# Substitutions in a nanobody designed against an ArnR1-like winged helix-turn-helix protein

Target, an ArnR1-like winged helix-turn-helix domain-containing protein from Sulfolobales (possibly one domain of it): MVKCSIEILNAILVAVYDATNGSLSAHVPLEAILRRFPGHLRGDVRRCVKELIKRGLLTLHPTRGSTTYQLTQRGLECATRLIKGEISSIEECY

Starting nanobody: QVQLQESGGGLVQAGGSLRLSCTTSGLTVGIMVISWFRQAPGEEREFVGAIKLFIDRTDYADSVKGRFTISRDNAKNTFYLQMNSLKTEDTAVYYCAAGSSYKVRRQSSYDYWGQGTQVTVSS

Modelled complex:
Amino acid sequence: MVKCSIEILNAILVAVYDATNGSLSAHVPLEAILRRFPGHLRGDVRRCVKELIKRGLLTLHPTRGSTTYQLTQRGLECATRLIKGEISSIEECY
Amino acid sequence: QVQLQESGGGLVQAGGSLRLSCTTSGLTVGIMVISWFRQAPGEEREFVGAIKLFIDRTDYADSVKGRFTISRDNAKNTFYLQMNSLKTEDTAVYYCAAGSSYKVRRQSSYDYWGQGTQVTVSS
């Protein structure tokens, strides 16, 4: 399968920030993330959200019947810097 | 291939309103920002405003804040610049642009540009 581009990872992190309203205590189901993308990109989003967990920018929050996603402290800091234009890519967050 | 096409320019009296459209095709996920710039004769291109995709936040140059509004229609793949309370100093060629950086005020943040549409504000 196709590897996750840095561009999709940037977009997913920003989308999670928006879906959680920048809250570390909020957690959202995958559908909330997917709704922020056009339909033809949603397969890529499903596939690539796990890479942000591997990179320590998101964490899983299991619930009954579904998996939810939550910003880590590093993820919040990274997304905030990206949105402010202080960095151009999540690659600058490690 | 990312393509941008502006439309809606024309002649308008000072105090009037005009809505520009930027019809897009081929936007990739790497495109994080759609923006408007303008250029008067003999001047540098000047930032007007931008919308940050995926979070739908907008930023505007101080000279247009409160008068201009960016919006979008996802079904039509179109972004709009609504220009109200127009002044003669708003006369320029208006460009839409697409880029991959949230440093929205820099021309170098944008890899794709439309051909421009003329807006002329008469007194």
């Amino acid at each position: 399968m196709v590897k996750c581009s840095i561009e999709i990872l940037n977009a997913i992190l920003v989308a999670v920030y928006d879906a959680t309203n920048g809250s570390l205590s909020a957690h959202v189901p995958l559908e909330a993330i997917l709704r922020r993308f056009p339909g033809h990109l949603r397969g890529d989003v499903r596939r690539c959200v796990k890479e942000l967990i591997k990179r320590g920018l998101l964490t899983l929050h299991p619930t009954r019947g579904s998996t939810t996603y939550q910003l880590t402290q590093r993820g919040l800091e990274c997304a905030t810097r990206l949105i402010k234009g202080e960095i151009s890519s999540i690659e600058e967050c490690y | 291939q990312v393509q941008l096409q502006e439309s809606g320019g024309g002649l308008v009296q000072a105090g009037g309103s005009l809505r520009l459209s930027c019809t897009t095709s081929g936007l990739t996920v790497g495109i994080m920002v759609i923006s408007w710039f303008r250029q008067a004769p003999g001047e540098e291109r000047e930032f007007v405003g931008a919308i940050k995709l995926f979070i739908d936040r907008t930023d505007y140059a101080d000279s247009v804040k409160g008068r201009f509004t960016i919006s979008r229609d996802n079904a039509k793949n179109t972004f709009y610049l609504q220009m109200n309370s127009l002044k003669t100093e708003d006369t320029a060629v208006y460009y839409c642009a697409a880029g991959s950086s949230y440093k929205v005020r820099r021309q170098s943040s944008y890899d794709y540009w439309g051909q421009g549409t003329q807006v002329t504000v008469s007194s």

The site combined a largely nonpolar helical surface, including target Ile8, Ala11, Val14, Leu41, Leu82 and Ile83, with loop residues such as Phe37 and Gly85. In the starting nanobody, Val29 of CDR1, Phe54 and Ile55 of CDR2, and Tyr102 and Lys103 of CDR3 lay against this surface, while Lys52 of CDR2 hydrogen-bonded to the target backbone. Residues are numbered sequentially along each chain, without an antibody numbering scheme.

All structures and binding outcomes here were predicted by computation, and none was measured. Each candidate was made from the best design so far, called the reference, and compared with it.

## 1. Val104Ile

Val104, in the nanobody's CDR3, had no stable contact with the target. Lengthening it to isoleucine was predicted to strengthen binding, and this candidate became the reference. Ile104 made no lasting contact either, so the contacts did not explain the gain.

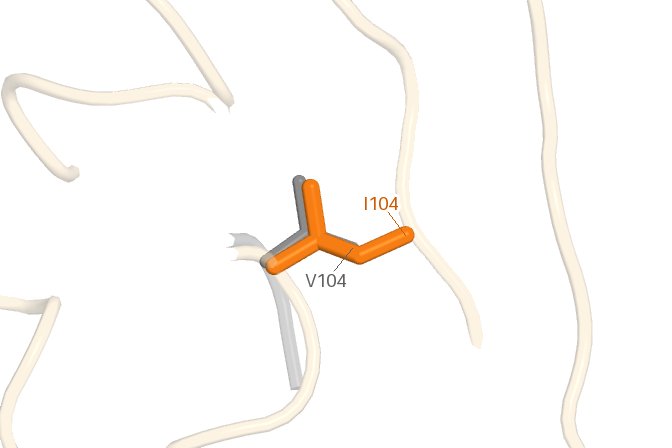
Val104Ile, with the old side chain in gray and the new one in orange; target residues, blue in the close-ups, are too distant to appear here. Dashes in these pictures mark polar contacts in a single prediction; the text follows the consensus of the predictions, so the two can differ.

## 2. Lys103Arg

Lys103 of CDR3 rested on target Gly85. With arginine in its place, predicted binding was essentially unchanged, and the reference kept lysine.

Arg103 still lay on Gly85 and added hydrogen bonds to target Ser88 and the backbone of Gly85 and Glu86. A guanidinium group is well suited to bonding with backbone carbonyls, but exposed polar groups must give up water to pair, which may have cancelled the benefit.

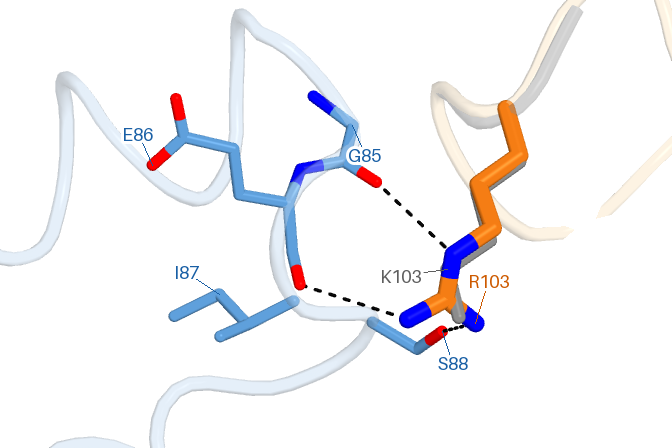
Lys103Arg beside target Gly85, Glu86, Ile87 and Ser88.

## 3. Gly30Asn

Gly30 of CDR1 only grazed target Glu7. The asparagine candidate scored below the reference and was dropped. Asn30 made fuller contact with Glu7, though without a hydrogen bond. That contact may have been worth less than glycine's small size or backbone freedom.

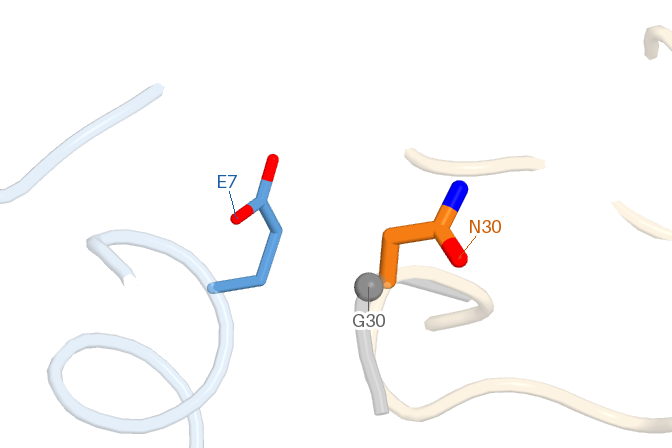
Gly30Asn next to target Glu7.

## 4. Phe54Met/Ile55Val

In CDR2, Phe54 sat against target Ala11 and Phe37, and Ile55 against Val14, Asp18 and Ile83. The modelled interface improved when they became methionine and valine, and both substitutions were carried forward.

Met54 kept Phe37 and left Ala11 for Val14, Ala15 and Arg36. The shorter Val55 only brushed Val14, Tyr17, Asp18 and Ile83. In CDR3, Ser101 gained a hydrogen bond to target Ser88, and Lys103 reached Ile87. A flexible methionine beside a smaller neighbor may have fitted the helical surface more closely, but neither substitution was tested alone.

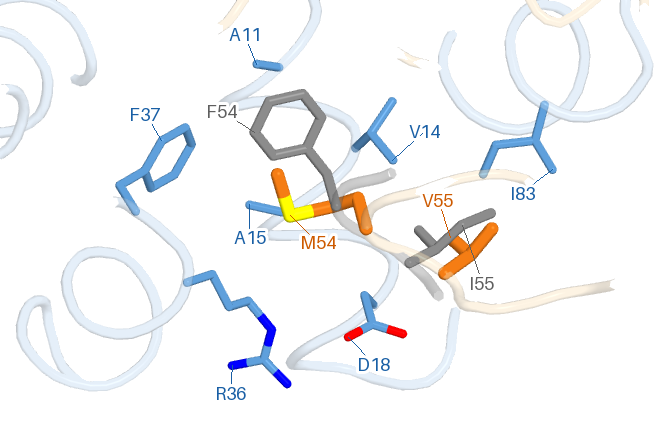
Phe54Met/Ile55Val among target Ala11, Val14, Ala15, Asp18, Arg36, Phe37 and Ile83.

## 5. Lys103Arg

Arginine was tried at position 103 of the updated reference, where lysine now touched both Gly85 and Ile87 of the target. It was predicted to weaken binding sharply and was not kept.

Arg103 again lay on Gly85 and bonded to the backbone of Gly85 and Glu86. However, it did not pack against Ile87, and the bond from nanobody Ser101 to target Ser88 disappeared. The earlier reference had neither interaction to lose, which may be why the same substitution had been harmless there.

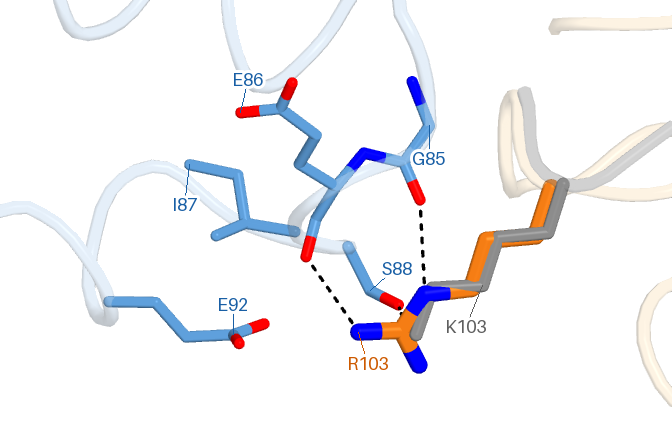
Lys103Arg with target Gly85, Glu86, Ile87, Ser88 and Glu92.

## 6. Arg105Gly

Arg105 of CDR3 had no persistent contact with the target. Its replacement by glycine was predicted to be helpful, giving a new reference.

Gly105 also stayed clear of the target, but other contacts shifted. Nanobody Met32 settled against target Ala11, and Lys103 gained a hydrogen bond to Ser88, while Ser101 exchanged its own bond to Ser88 for packing. The effect was presumably indirect, perhaps because losing a long, charged side chain let the loops settle differently.

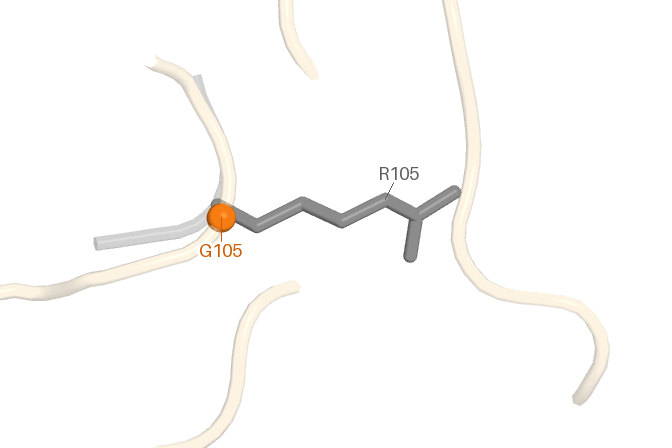
Arg105Gly, with no target residue near enough to be drawn.

## 7. Arg57Ile/Tyr102Val

Arg57 of CDR2 was hydrogen-bonded to target Tyr17, and Tyr102 of CDR3 covered Val14, Leu82 and Ile83. With isoleucine and valine at these positions, the candidate scored far below the reference and was discarded.

No reliable pose emerged, so new contacts could not be read. An isoleucine side chain cannot hydrogen-bond, and valine has much less reach than tyrosine. Either loss, or both, could have been responsible.

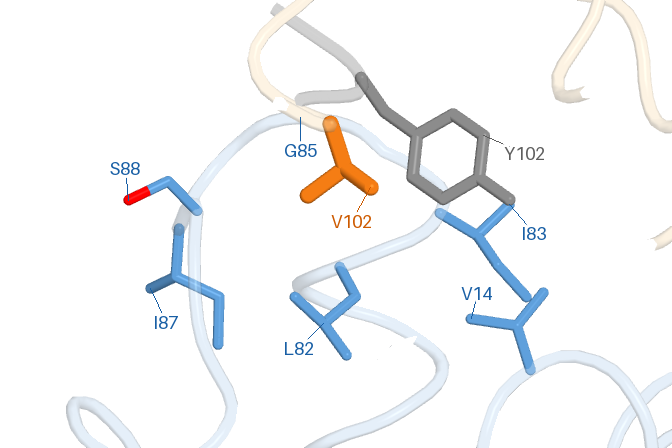
The Tyr102Val substitution with target Val14, Leu82, Ile83, Gly85, Ile87 and Ser88.

## 8. Met54Gly/Lys103Arg

Nanobody Met54 lay across target Val14, Ala15, Arg36 and Phe37, while Lys103 touched Gly85 and Ile87 and bonded to Ser88. Changing them to glycine and arginine made the modelled interface deteriorate, and the reference stood.

Gly54 merely skimmed Val14 and Asp18. Arg103 kept Gly85 and the Ser88 bond and formed its backbone bonds to Gly85 and Glu86, but lacked Ile87. Nanobody Met32 also left Ala11, and Ser101 left Ser88. Lost nonpolar packing was a plausible cause, although the two substitutions could not be weighed separately.

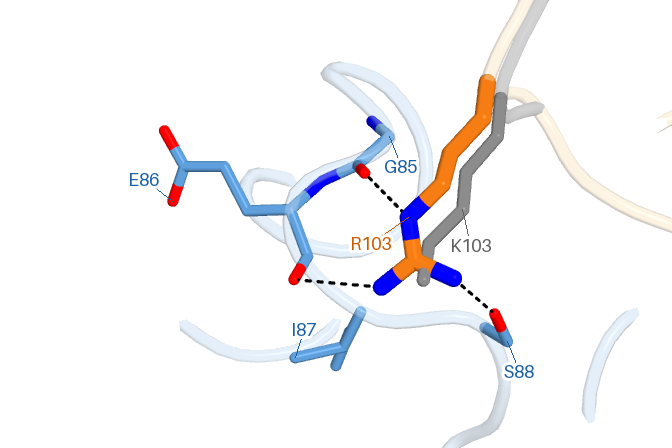
The Lys103Arg substitution near target Gly85, Glu86, Ile87 and Ser88.

## 9. Gly30Pro

Gly30 of CDR1, still in marginal contact with target Glu7, was changed to proline. This was predicted to be harmful, so glycine stayed.

Pro30 nestled against Glu7, Ile8, Ala11 and Leu41. In exchange, nanobody Val29 lost Glu7, Ser101 came off Ser88, and Lys103 lost its bond to Ser88. As with asparagine, more local contact came with a poorer prediction, suggesting that glycine's compactness or flexibility helped the nanobody seat itself.

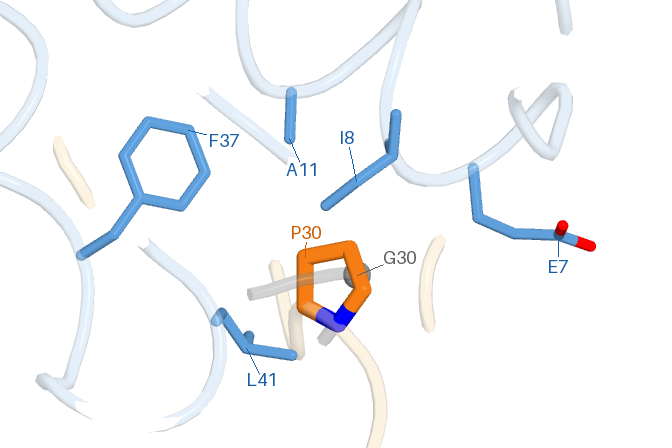
Gly30Pro with target Glu7, Ile8, Ala11, Phe37 and Leu41, the old binder laid onto the new pose.

## 10. Lys52Tyr

Lys52 of CDR2 donated a hydrogen bond to the backbone of target Ile83. Tyrosine here was predicted to weaken binding greatly and was rejected.

The complex could not be modelled with confidence. Ile83 lies near the end of a helix, where free carbonyls suit a positively charged amine. A rigid, neutral ring probably could not reproduce that interaction and may have crowded the site.

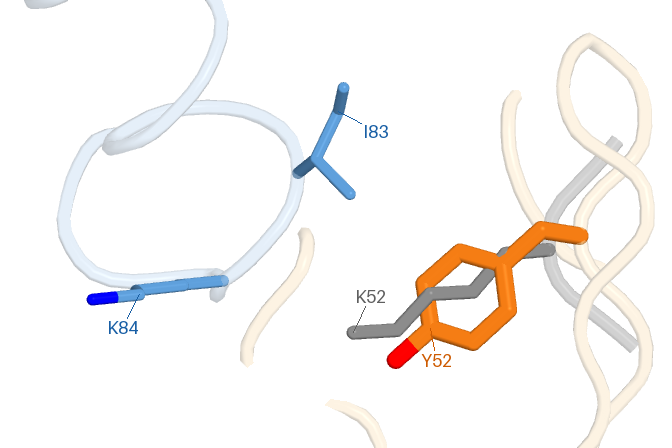
Lys52Tyr near target Ile83 and Lys84, the variant laid onto the earlier design's pose.

## 11. Val29Thr

Val29 of CDR1 was tucked against target Glu7, Ile8, Phe37 and Leu41. On substitution with threonine, the modelled interface deteriorated severely, and valine was retained.

Thr29 held on to Phe37 alone. Threonine has nearly the shape of valine but carries a hydroxyl in place of a methyl group. The likely problem was therefore polarity, since this mostly hydrophobic patch would offer little compensation for taking a hydroxyl out of water.

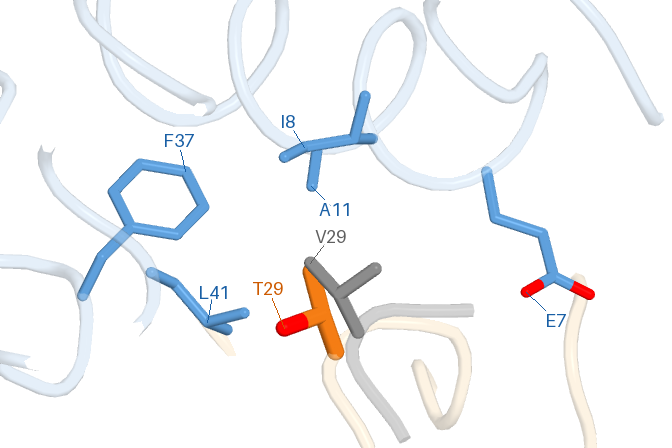
Val29Thr against target Glu7, Ile8, Ala11, Phe37 and Leu41.

## 12. Ser101Arg

Ser101 of CDR3 leaned on target Ser88. The candidate with arginine scored below the reference and went no further.

Arg101 still touched Ser88, but nanobody Lys103 lost both its packing against Ile87 and its hydrogen bond to Ser88. A bulky positive side chain so near the lysine may have crowded or repelled it.

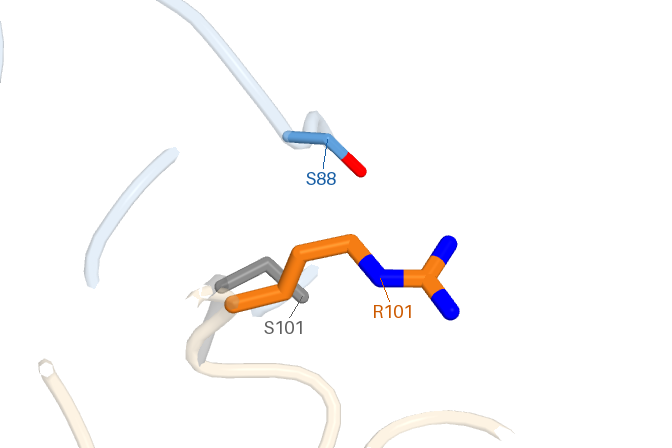
Ser101Arg beside target Ser88.

## 13. Val55Trp

In the reference, Val55 of CDR2 rested against target Ile83. Tryptophan was predicted to be very harmful and was not adopted.

The nanobody took a different pose, with Trp55 on target Phe37, Pro38 and Leu41. The indole was probably too large for the space by Ile83, which had accommodated isoleucine and valine. Its new hydrophobic contacts apparently did not make up for the original arrangement.

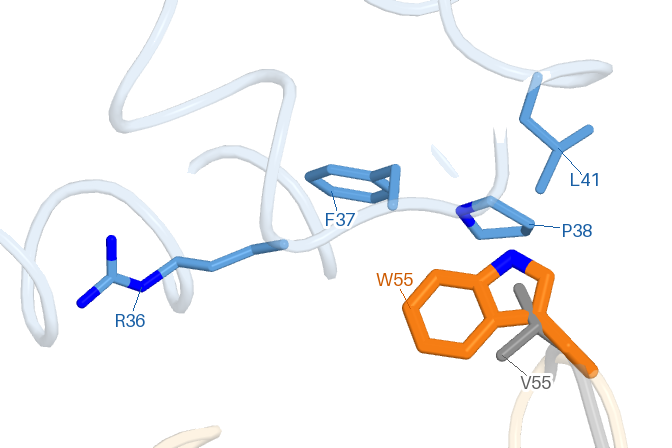
Val55Trp with target Arg36, Phe37, Pro38 and Leu41, the old binder laid onto the new pose.

## 14. Ser101Glu/Tyr102Ser

In CDR3, Ser101 touched target Ser88, and Tyr102 lay over Val14, Leu82 and Ile83. Glutamate and serine were introduced together. Predicted binding fell steeply, leaving the reference in place.

No dependable pose was found. Serine could hardly cover the nonpolar patch beneath the tyrosine ring, and glutamate brought negative charge toward a loop containing target Glu86. Both this candidate and candidate 7 lost the ring and a credible pose, which pointed to Tyr102, although each carried a second substitution.

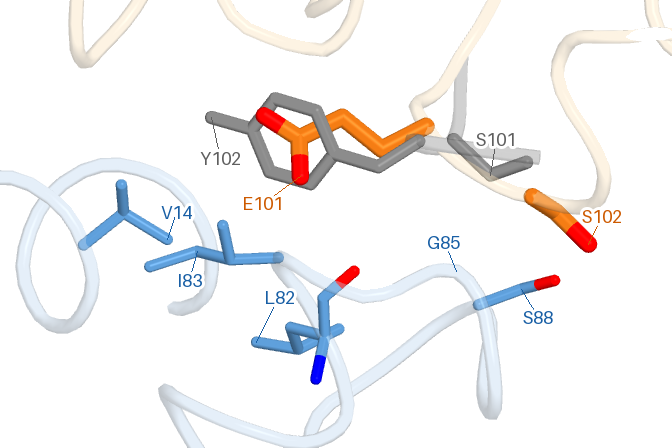
Ser101Glu/Tyr102Ser with target Val14, Leu82, Ile83, Gly85 and Ser88, the variant laid onto the earlier design's pose.

## 15. Tyr102Phe

This substitution removed only the hydroxyl from nanobody Tyr102, whose ring contacted target Val14, Leu82 and Ile83. It was predicted to weaken binding, and tyrosine remained.

Phe102 covered the same residues, but nanobody Ser101 lost Ser88, and Lys103 lost Ile87 and its Ser88 bond. The ring thus seemed sufficient for local packing. The hydroxyl may have helped position CDR3, although no hydrogen bond from it to the target had been seen.

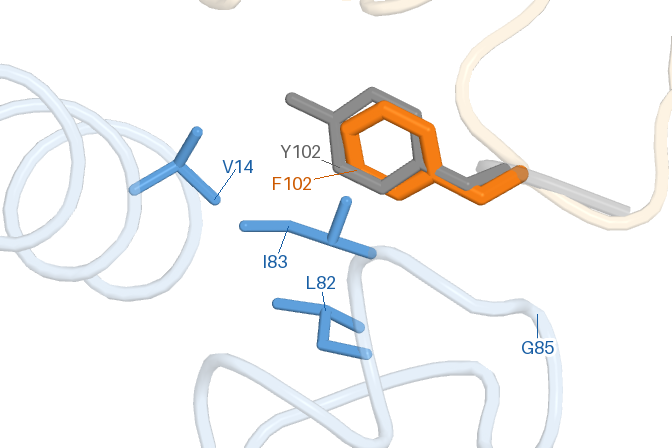
Tyr102Phe over target Val14, Leu82, Ile83 and Gly85.

## 16. Lys52Trp

Lys52 of CDR2, bonded to the backbone of target Ile83, was replaced by tryptophan. The candidate scored far below the reference and was set aside.

As with tyrosine, the placement of the nanobody was uncertain. Both aromatic residues can donate a hydrogen bond, so lysine's charge and slender reach were probably what suited this position.

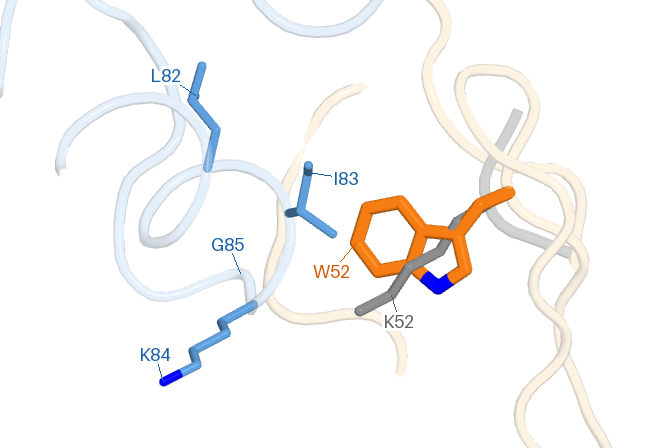
Lys52Trp near target Leu82, Ile83, Lys84 and Gly85, the variant laid onto the earlier design's pose.

## The resulting design

Candidate 6 was the best overall, carrying Phe54Met/Ile55Val/Val104Ile/Arg105Gly. It scored far above the starting nanobody, and its interface was predicted with confidence.

Final nanobody: QVQLQESGGGLVQAGGSLRLSCTTSGLTVGIMVISWFRQAPGEEREFVGAIKLMVDRTDYADSVKGRFTISRDNAKNTFYLQMNSLKTEDTAVYYCAAGSSYKIGRQSSYDYWGQGTQVTVSS

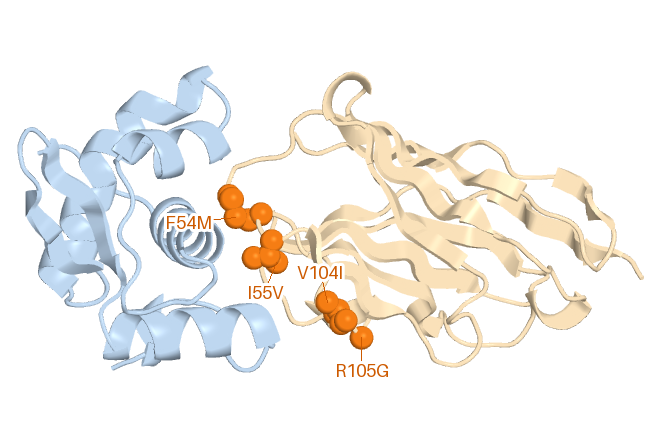
The final complex, with the target in pale blue, the nanobody in pale orange and the side chains that differ from the start as orange spheres.

## What this target wants from a binder

The predictions favor well-fitted nonpolar side chains across the helical surface. Binder position 29 prefers valine to its polar counterpart against target Ile8, Phe37 and Leu41, with glycine beside it at 30 and Met32 on target Ala11. Methionine at 54, spanning target Val14, Ala15, Arg36 and Phe37, is favored together with a small valine at 55 on Ile83. Position 102 calls for an aromatic ring, preferably tyrosine, over target Val14, Leu82 and Ile83.

Among polar contacts, the models favor binder Lys52 at the backbone of target Ile83, and a small Ser101 with Lys103 along the Gly85 to Ser88 loop. Binder Arg57 bonds to target Tyr17, though its contribution was never isolated. Isoleucine at 104 and glycine at 105 are favored without steady target contact.

The predictions argue against large aromatics at 52, tryptophan at 55, threonine at 29, asparagine or proline at 30, and arginine at 101 or 103. Here an added contact or hydrogen bond was no guarantee of a better prediction, particularly when it came at the expense of contacts elsewhere.